Fitting an antibody to a PIN family toxin

This site posed a problem of mixed chemistry: its largely helical surface set greasy and aromatic side chains among arginines and aspartates, so a binder had to cover nonpolar patches while accommodating nearby charges. The target was a putative PIN family toxin component of a toxin-antitoxin system from an Armatimonadota bacterium. Every structure and outcome here was a computed prediction, not a laboratory measurement.

Target sequence: MPQRVVFDSNVIISAIGWGGKPRQCLSLAQDGKVHGLTCSAILDEVHQKLIQKLRFSTDRAQRYIEALREFLEVISTTGEVKGVCKDPKDEAVLECAVLGKASYLVTGDRDHLLPIREFRGILIVSPAEFLRILESDST

Starting antibody variable domains: VH: QVQLVQSGAEVKKPGSSVKVSCKASGYTETLNYINWVRQAPGQGLEWMGEILIDFGFPYYNEKFKAKATITADKSTSTAYMELSSLRSEDTAVYYCARLFNSSLFISDYWGQGTTVTVSS VL: DIQMTQSPSSLSASVGDRVTITCRASQDKDVKINWYQQKPGKAPKLLIYYNDKLQSGVPSRFSGSGSGTDFTFTISSLQPEDIATYFCQQDADDPYTFGGGTKVEIK

This is the structural model for those sequences.
């Protein structure tokens, strides 16, 4: 069964703009090697960052969001995960992973998300760690 | 080093279609965007659109959205542009390129160009 | 769309002359201008980026200046190898539009 995985917004932005290990991770979801999950909070932040960091027009950013929705399952969040993080955006990401029954949350956030390591059975890993996990599973 | 190699020249009749290829080699992980730019004889350059090869995300100049279909095959690092319902005014040199972009890229790379001639 | 109006469309000058080419943007959206050189039968090549930054390996006789909507490209001392068509391009907003080009010839 494919692993169920949430990518935080910075992983998605890095995959689109700069490539590298974030791109390899997102490609696995597009290829169906993992089951990619997201939510409106993540996609709204990606839309904003496409415009602010990559200087996309609003229309271009929207086209990219629609393309992401073609291979990421959108989870409806209810706001029930609270008080875990100071940043509401991080709480929305954790809630997405919980409600989506994710096994992994892939993030580069060394300050807030990565130090948690595990939340309700969800492993919080970097892009590099996630790729290593999948390589060992296939051998 | 990065190289963009395009398919050869095409001579086409009005009403037909053509598919131009652009193969990237020596690509670093920092660049997967391919742009298409046309240059009609004796004319300037027009940006037609782009594609993010690894994901197949095209984005078009609205002027060319009905004329061109931009696709990619990430397994071969190749971008394609198909032009439909060809007319004589579609006669041009078509370049693939990684254009300079002040937010993303410091250097540019261009294919050699593909001449498409549409004549009856 | 941001339109780029480039002038002149052509010019002739002698070796050693100062050559000046202008581009005007139709809108002031914090436009940044790239300048390309295209020799006959060849793809364009980036010379100047971000209005006034010289690309690596480009001779210092090439320069760019300007801000707002008015931009200038200069060849301080025209050389025989500079025979080409020159294009400005804005990268502030898609579609990434080019100027109409300036064909530079030697008298």
């Amino acid at each position: 069964m494919p692993q169920r995985v949430v990518f935080d917004s910075n992983v998605i932005i890095s995959a689109i703009g700069w490539g590298g290990k974030p791109r390899q991770c997102l490609s696995l979801a597009q290829d169906g090697k993992v089951h990619g999950l997201t939510c409106s909070a993540i996609l709204d932040e990606v839309h904003q960052k496409l415009i602010q960091k990559l200087r996309f027009s609003t229309d271009r950013a929207q086209r990219y969001i629609e393309a992401l929705r073609e291979f990421l399952e959108v989870i409806s969040t209810t706001g029930e995960v609270k008080g875990v993080c100071k940043d509401p955006k991080d709480e929305a990401v954790l809630e997405c992973a919980v409600l989506g029954k994710a096994s992994y949350l892939v993030t580069g956030d060394r300050d807030h998300l990565l130090p948690i390591r595990e939340f309700r059975g969800i492993l919080i890993v970097s892009p590099a760690e996630f790729l290593r996990i999948l390589e060992s599973d296939s051998t | 080093q990065v190289q963009l190699v395009q398919s050869g020249a095409e001579v086409k009749k009005p009403g037909s279609s053509v598919k131009v290829s652009c193969k990237a080699s020596g690509y670093t992980e920092t660049l997967n965007y391919i742009n298409w730019v046309r240059q009609a004889p004796g004319q300037g350059l027009e940006w037609m659109g782009e594609i993010l090869i690894d994901f197949g995300f095209p984005y078009y100049n609205e002027k060319f959205k009905a004329k061109a279909t931009i696709t990619a095959d990430k397994s071969t690092s190749t971008a394609y542009m198909e032009l439909s319902s060809l007319r004589s005014e579609d006669t041009a040199v078509y370049y693939c390129a990684r254009l300079f972009n002040s937010s993303l890229f410091i250097s540019d790379y261009w294919g050699q160009g593909t001449t498409v001639t549409v004549s009856s | 769309d941001i339109q780029m109006t480039q002038s002149p469309s052509s010019l002739s000058a002698s070796v050693g002359d100062r050559v000046t080419i202008t581009c005007r943007a139709s809108q002031d959206k914090d436009v940044k201008i790239n300048w390309y050189q295209q020799k006959p039968g060849k793809a364009p090549k980036l010379l100047i980026y971000y209005n006034d930054k010289l690309q690596s390996g480009v001779p210092s006789r090439f320069s760019g200046s300007g801000s707002g909507t008015d931009f200038t490209f200069t060849i301080s001392s025209l050389q025989p190898e500079d025979i080409a068509t020159y294009f400005c391009q804005q990268d502030a907003d898609d579609p990434y539009t080019f100027g109409g080009g300036t064909k530079v010839e030697i008298k």

Numbering ran sequentially along each chain, without an antibody numbering scheme. Binder residues are marked heavy or light, and each candidate was compared with the baseline, the best design up to that point.

The first candidate combined heavy threonine 30 to leucine, tyrosine 33 to threonine and phenylalanine 57 to methionine. Heavy Thr30 had grazed target Trp18, heavy Tyr33 had hydrogen-bonded to the target's Ile16 backbone, and heavy Phe57 had rested against target Tyr64, Ala67, Leu68 and Phe71. The predicted consequence for complex formation was a large loss. The pose shifted, with the leucine against Trp18, the threonine brushing Tyr64 and the methionine keeping only Ala67. Losing aromatic bulk probably hurt, but this candidate could not apportion blame.

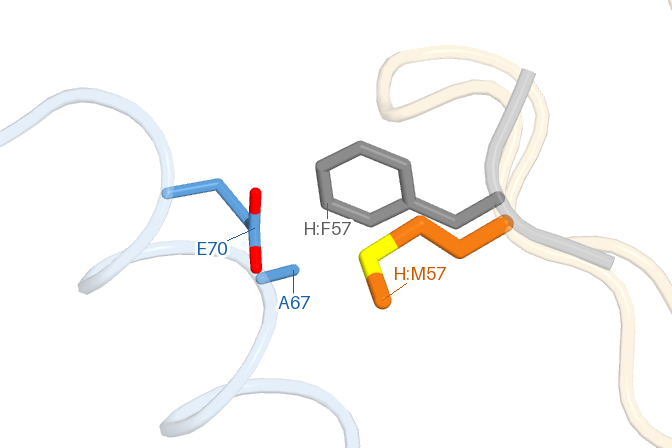
Heavy phenylalanine 57 to methionine near target Ala67 and Glu70, with the old binder overlaid on the new pose, the old side chain gray, the new one orange and target residues blue. Each close-up shows one of several predicted models, with close polar atoms joined by dashes; some don't hold up in repeat predictions, and the text doesn't count them.

Heavy leucine 104 to proline altered a CDR-H3 residue lying against target Gly17 and Trp18. The variant was predicted to be less able to bind. Proline made no lasting contact, suggesting that the leucine's packing mattered in this baseline.

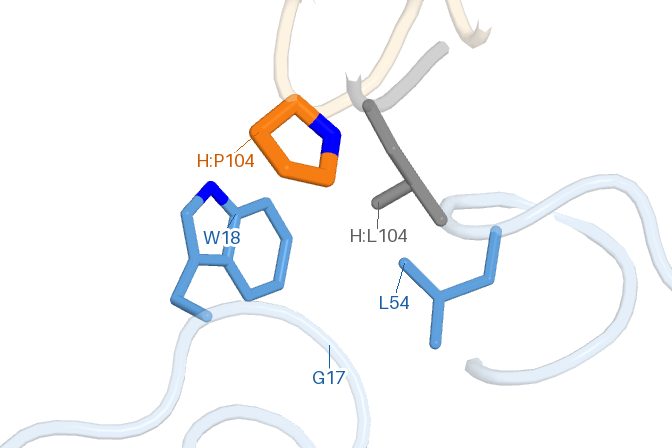
Heavy leucine 104 to proline, with target Gly17, Trp18 and Leu54.

Heavy leucine 99 to tyrosine changed a CDR-H3 residue with no regular target contact. Afterward, the binder was predicted to bind more tightly, and this became the baseline. The tyrosine only skimmed target Arg60, but heavy Ser102 gained a hydrogen bond to the target's Gly17 backbone and heavy Ser103 met target Leu54. Heavy Tyr33 and Glu50 lost hydrogen bonds, and heavy Leu104 left Gly17. The larger side chain may have helped by repositioning its loop.

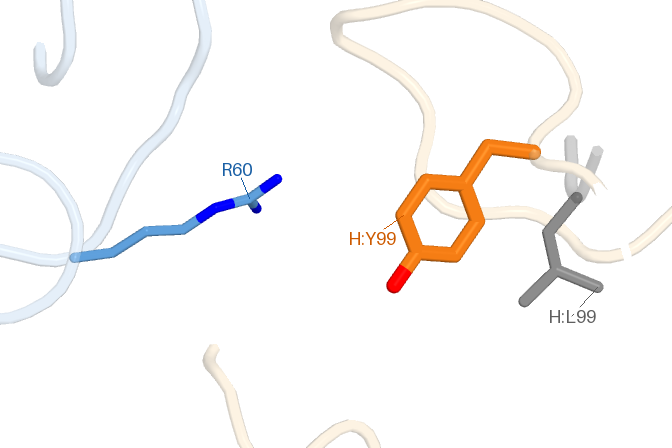
Heavy leucine 99 to tyrosine, with target Arg60.

Light lysine 32 to tyrosine replaced a CDR-L1 residue that stood clear of the target. The computed effect on complex formation was a loss. The tyrosine just reached target Arg55, which did little to explain the result.

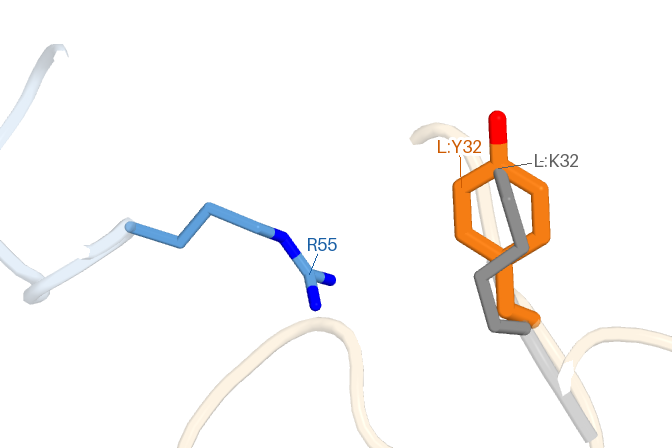
Light lysine 32 to tyrosine, with target Arg55.

Heavy asparagine 101 to glycine removed a CDR-H3 side chain with no consistent target partner. This variant was expected to be far less able to bind. The glycine brushed target Gly17, while heavy Asn32 and Tyr59 lost hydrogen bonds to target Arg23 and Asp59, and heavy Phe57 left target Leu68. Added loop flexibility may have unsettled this particular baseline.

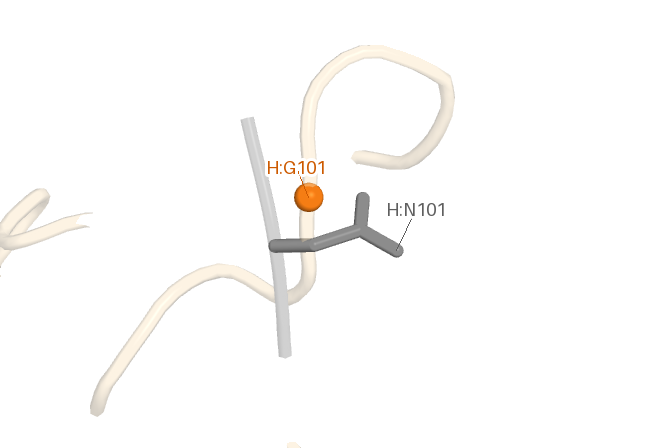
Heavy asparagine 101 to glycine, with no target residue near enough to draw.

Heavy asparagine 32 to tryptophan enlarged a CDR-H1 residue that had nestled against target Arg23 and hydrogen-bonded to it. With this mutation, the binder was predicted to bind much more loosely. The tryptophan hydrogen-bonded to the target's Ile16 backbone and met Gly17 and Phe56, but the pose moved. Heavy Asp54 and Phe55 stopped packing against Arg23, and heavy Phe55 also left target Ala15. The ring was probably too large for the original fit.

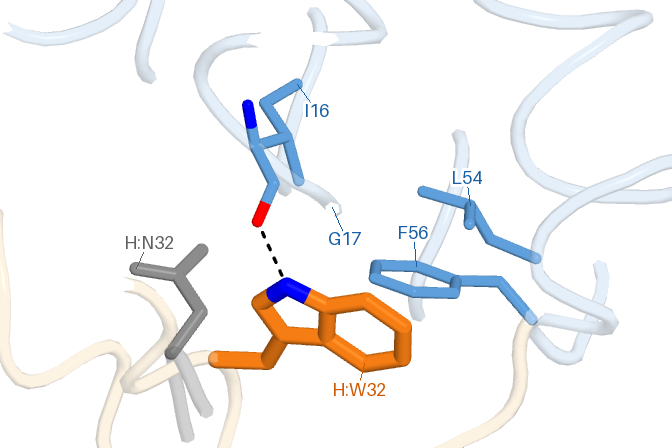
Heavy asparagine 32 to tryptophan near target Ile16, Gly17, Leu54 and Phe56, with the old binder overlaid on the new pose.

Heavy proline 58 to threonine changed a CDR-H2 residue that had no stable contact of its own. The modelled consequence was a gain in binding, and the mutation joined the baseline. The threonine lightly touched target Arg63 and Tyr64. Heavy Leu31 settled against target Ile16, Gly17 and Trp18, while heavy Asn32 lost its hydrogen bond to Arg23. Relieving proline's backbone constraint may have helped seat the flanking heavy Phe57 and Tyr59.

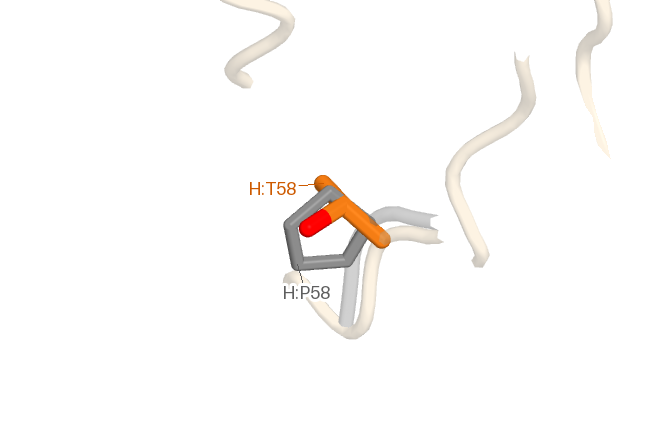
Heavy proline 58 to threonine, with no target residue within drawing range.

Heavy aspartate 54 to valine removed a CDR-H2 charge that had lain against target Arg23 in a salt bridge. The variant was expected to bind about as well, so the baseline stood. Valine kept the packing, though heavy Leu31 lost its new contacts. Exposed salt bridges often contribute little because water competes for both partners, which may have applied here.

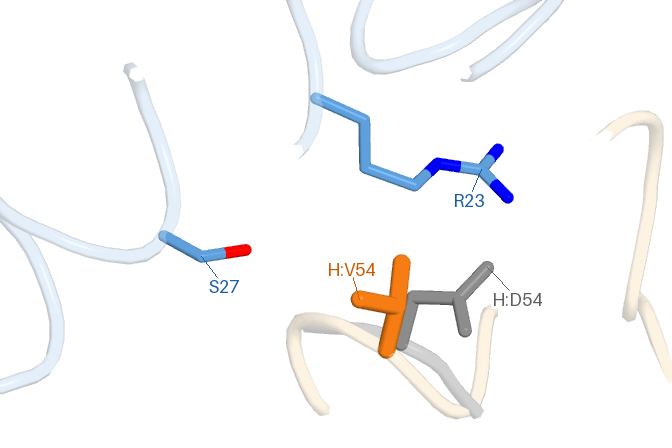
Heavy aspartate 54 to valine, with target Arg23 and Ser27.

Heavy phenylalanine 57 to methionine was then tried alone, replacing a CDR-H2 ring that now touched target Ile16, Tyr64, Ala67, Leu68 and Phe71. After this mutation, the binder was predicted to bind far more weakly. Methionine again reached only Ala67. A slender, flexible side chain apparently could not cover this hydrophobic patch as a broad ring did, which probably contributed to the first candidate's loss too.

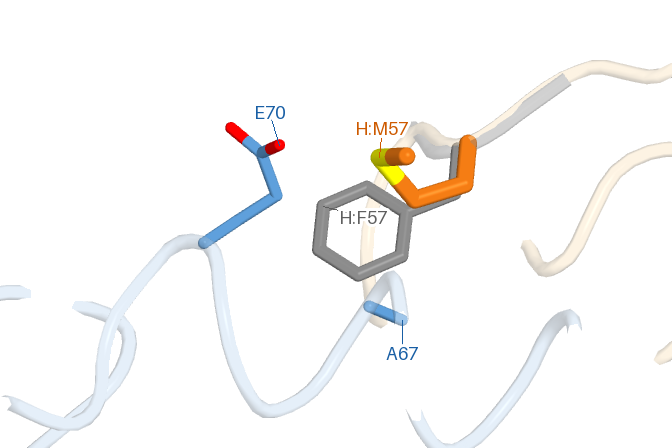
Heavy phenylalanine 57 to methionine near target Ala67 and Glu70, with the old binder superposed on the new pose.

Heavy asparagine 101 to glycine returned on the baseline carrying heavy Thr58, where the asparagine still had no target partner. The prediction was essentially no difference in complex formation, and the baseline stayed. Glycine made no contact either. Heavy Ser102 lost its hold on target Gly17, while heavy Glu50 regained a hydrogen bond to target Tyr64. The mutation's cost evidently depended on its background, perhaps because Thr58 made the interface more forgiving.

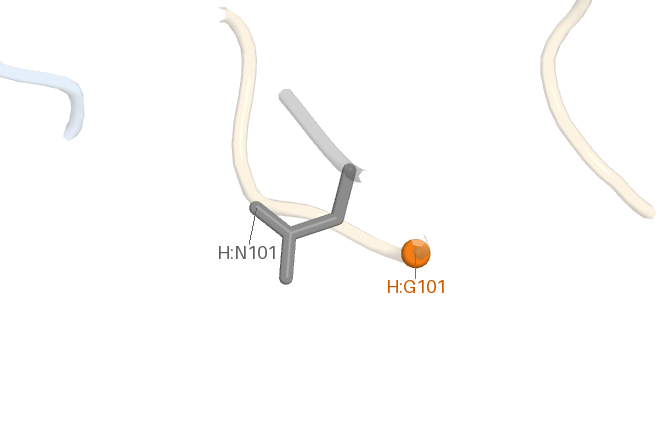
Heavy asparagine 101 to glycine, with no target residue close enough to show.

Heavy leucine 31 to alanine trimmed a CDR-H1 side chain that spanned target Ile16, Gly17, Trp18, Gly19 and Arg23. The variant was expected to be about as able to bind, and was not kept. Alanine retained only Trp18, so the leucine's extensive contacts probably added little to the predicted binding.

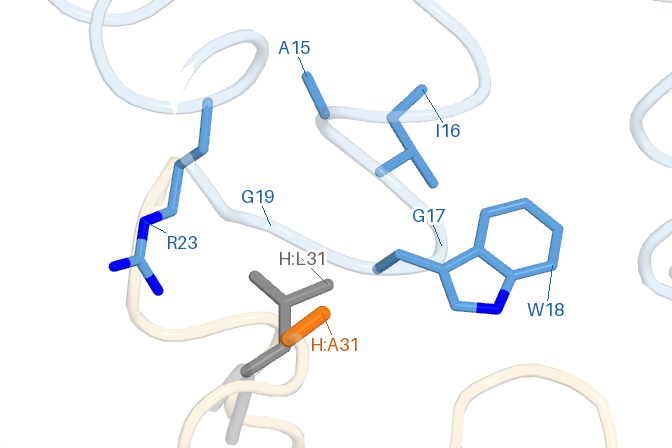
Heavy leucine 31 to alanine, with target Ala15, Ile16, Gly17, Trp18, Gly19 and Arg23.

The next candidate combined heavy glutamate 50 to aspartate, light alanine 92 to leucine and light tyrosine 96 to valine. Heavy Glu50 had formed a salt bridge with target Arg60, light Tyr96 had hydrogen-bonded to that arginine, and light Ala92 had grazed target Arg55. Afterward, the binder was predicted to bind more tightly, and all three mutations entered the baseline. The aspartate kept the salt bridge, the leucine still only grazed Arg55, and the valine made no contact. Light Asp94 gained packing against target Ser57 and its own salt bridge to Arg60. Smaller neighbors may have let the arginine pair with both carboxylates, although no mutation could be credited individually.

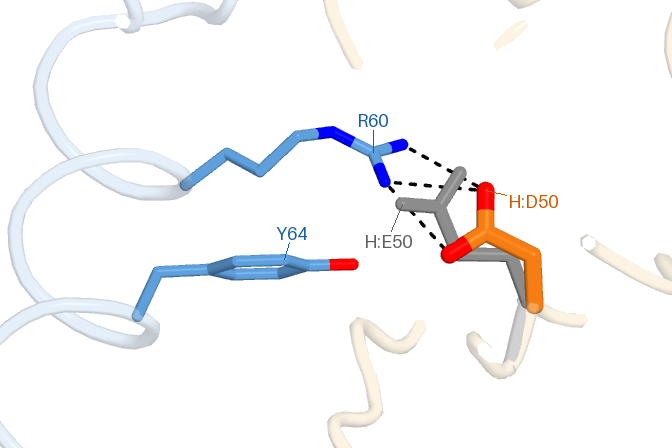
Heavy glutamate 50 to aspartate, with target Arg60 and Tyr64.

Heavy leucine 104 to proline was revisited, with the leucine now lying against target Phe56. The computed effect on binding was negligible, leaving the baseline in place. Proline again lacked a partner, while heavy Ser103 gained a hydrogen bond to the target's Leu54 backbone. The leucine seemed to matter less here than in its original position beside Gly17 and Trp18.

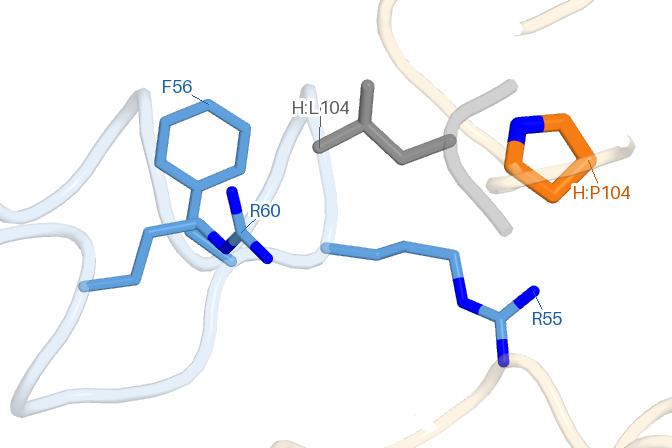
Heavy leucine 104 to proline, with target Arg55, Phe56 and Arg60.

Light aspartate 91 to tyrosine replaced a CDR-L3 residue that scarcely reached target Arg55. The variant was predicted to be roughly as able to bind, and was set aside. The tyrosine found no partner, although light Leu92 now leaned on Arg55. This position was probably peripheral.

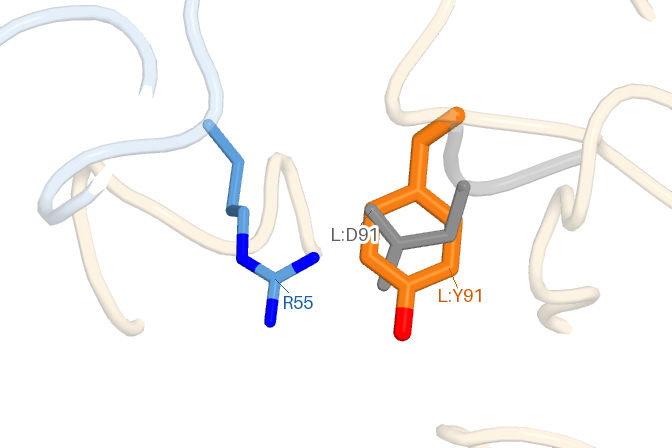
Light aspartate 91 to tyrosine, with target Arg55.

Heavy leucine 104 to aspartate put a charge where leucine had touched target Phe56. After this mutation, the binder was expected to bind much as before, and the baseline was retained. Aspartate made no lasting contact, again suggesting that packing on Phe56 was dispensable.

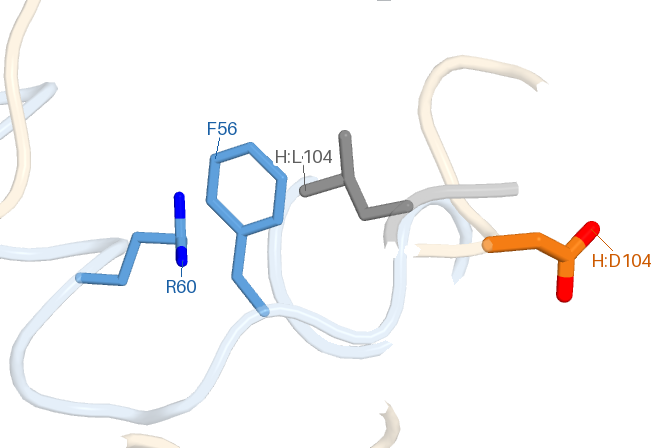
Heavy leucine 104 to aspartate, with target Phe56 and Arg60.

The best design overall carried heavy Asp50, Thr58 and Tyr99 with light Leu92 and Val96. It was predicted to bind far better than the start, with a confidently modelled interface.

Final sequence: VH: QVQLVQSGAEVKKPGSSVKVSCKASGYTETLNYINWVRQAPGQGLEWMGDILIDFGFTYYNEKFKAKATITADKSTSTAYMELSSLRSEDTAVYYCARYFNSSLFISDYWGQGTTVTVSS VL: DIQMTQSPSSLSASVGDRVTITCRASQDKDVKINWYQQKPGKAPKLLIYYNDKLQSGVPSRFSGSGSGTDFTFTISSLQPEDIATYFCQQDLDDPVTFGGGTKVEIK

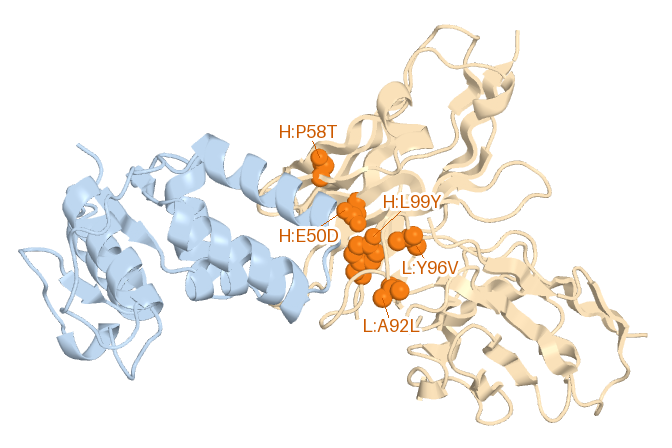
The whole final complex, with the target pale blue, the binder pale orange and side chains that differ from the start as orange spheres.

The predictions favored an interface built around heavy CDR-H2. Heavy position 57 needed a broad ring, phenylalanine, over target Ile16, Tyr64, Ala67, Leu68 and Phe71. Heavy Phe55 covered target Ala15, Arg23, Leu26, Ser27 and Gln30, and heavy Tyr59 lay along target Asp59, Arg60 and Arg63, though neither was tested by mutation. Carboxylates at heavy 50 and light 94 appeared to suit target Arg60, and a compact residue such as asparagine at heavy 32 suited Arg23. Heavy Thr58 and Tyr99 were favored despite little direct contact, probably for shaping their loops.

By contrast, the charge at heavy 54 and the bulk at heavy 31 seemed optional. The predictions argued against methionine at heavy 57, tryptophan at heavy 32 and tyrosine at light 32. They also counselled caution with glycine at heavy 101 and proline at heavy 104, each tolerated in one background and costly in another.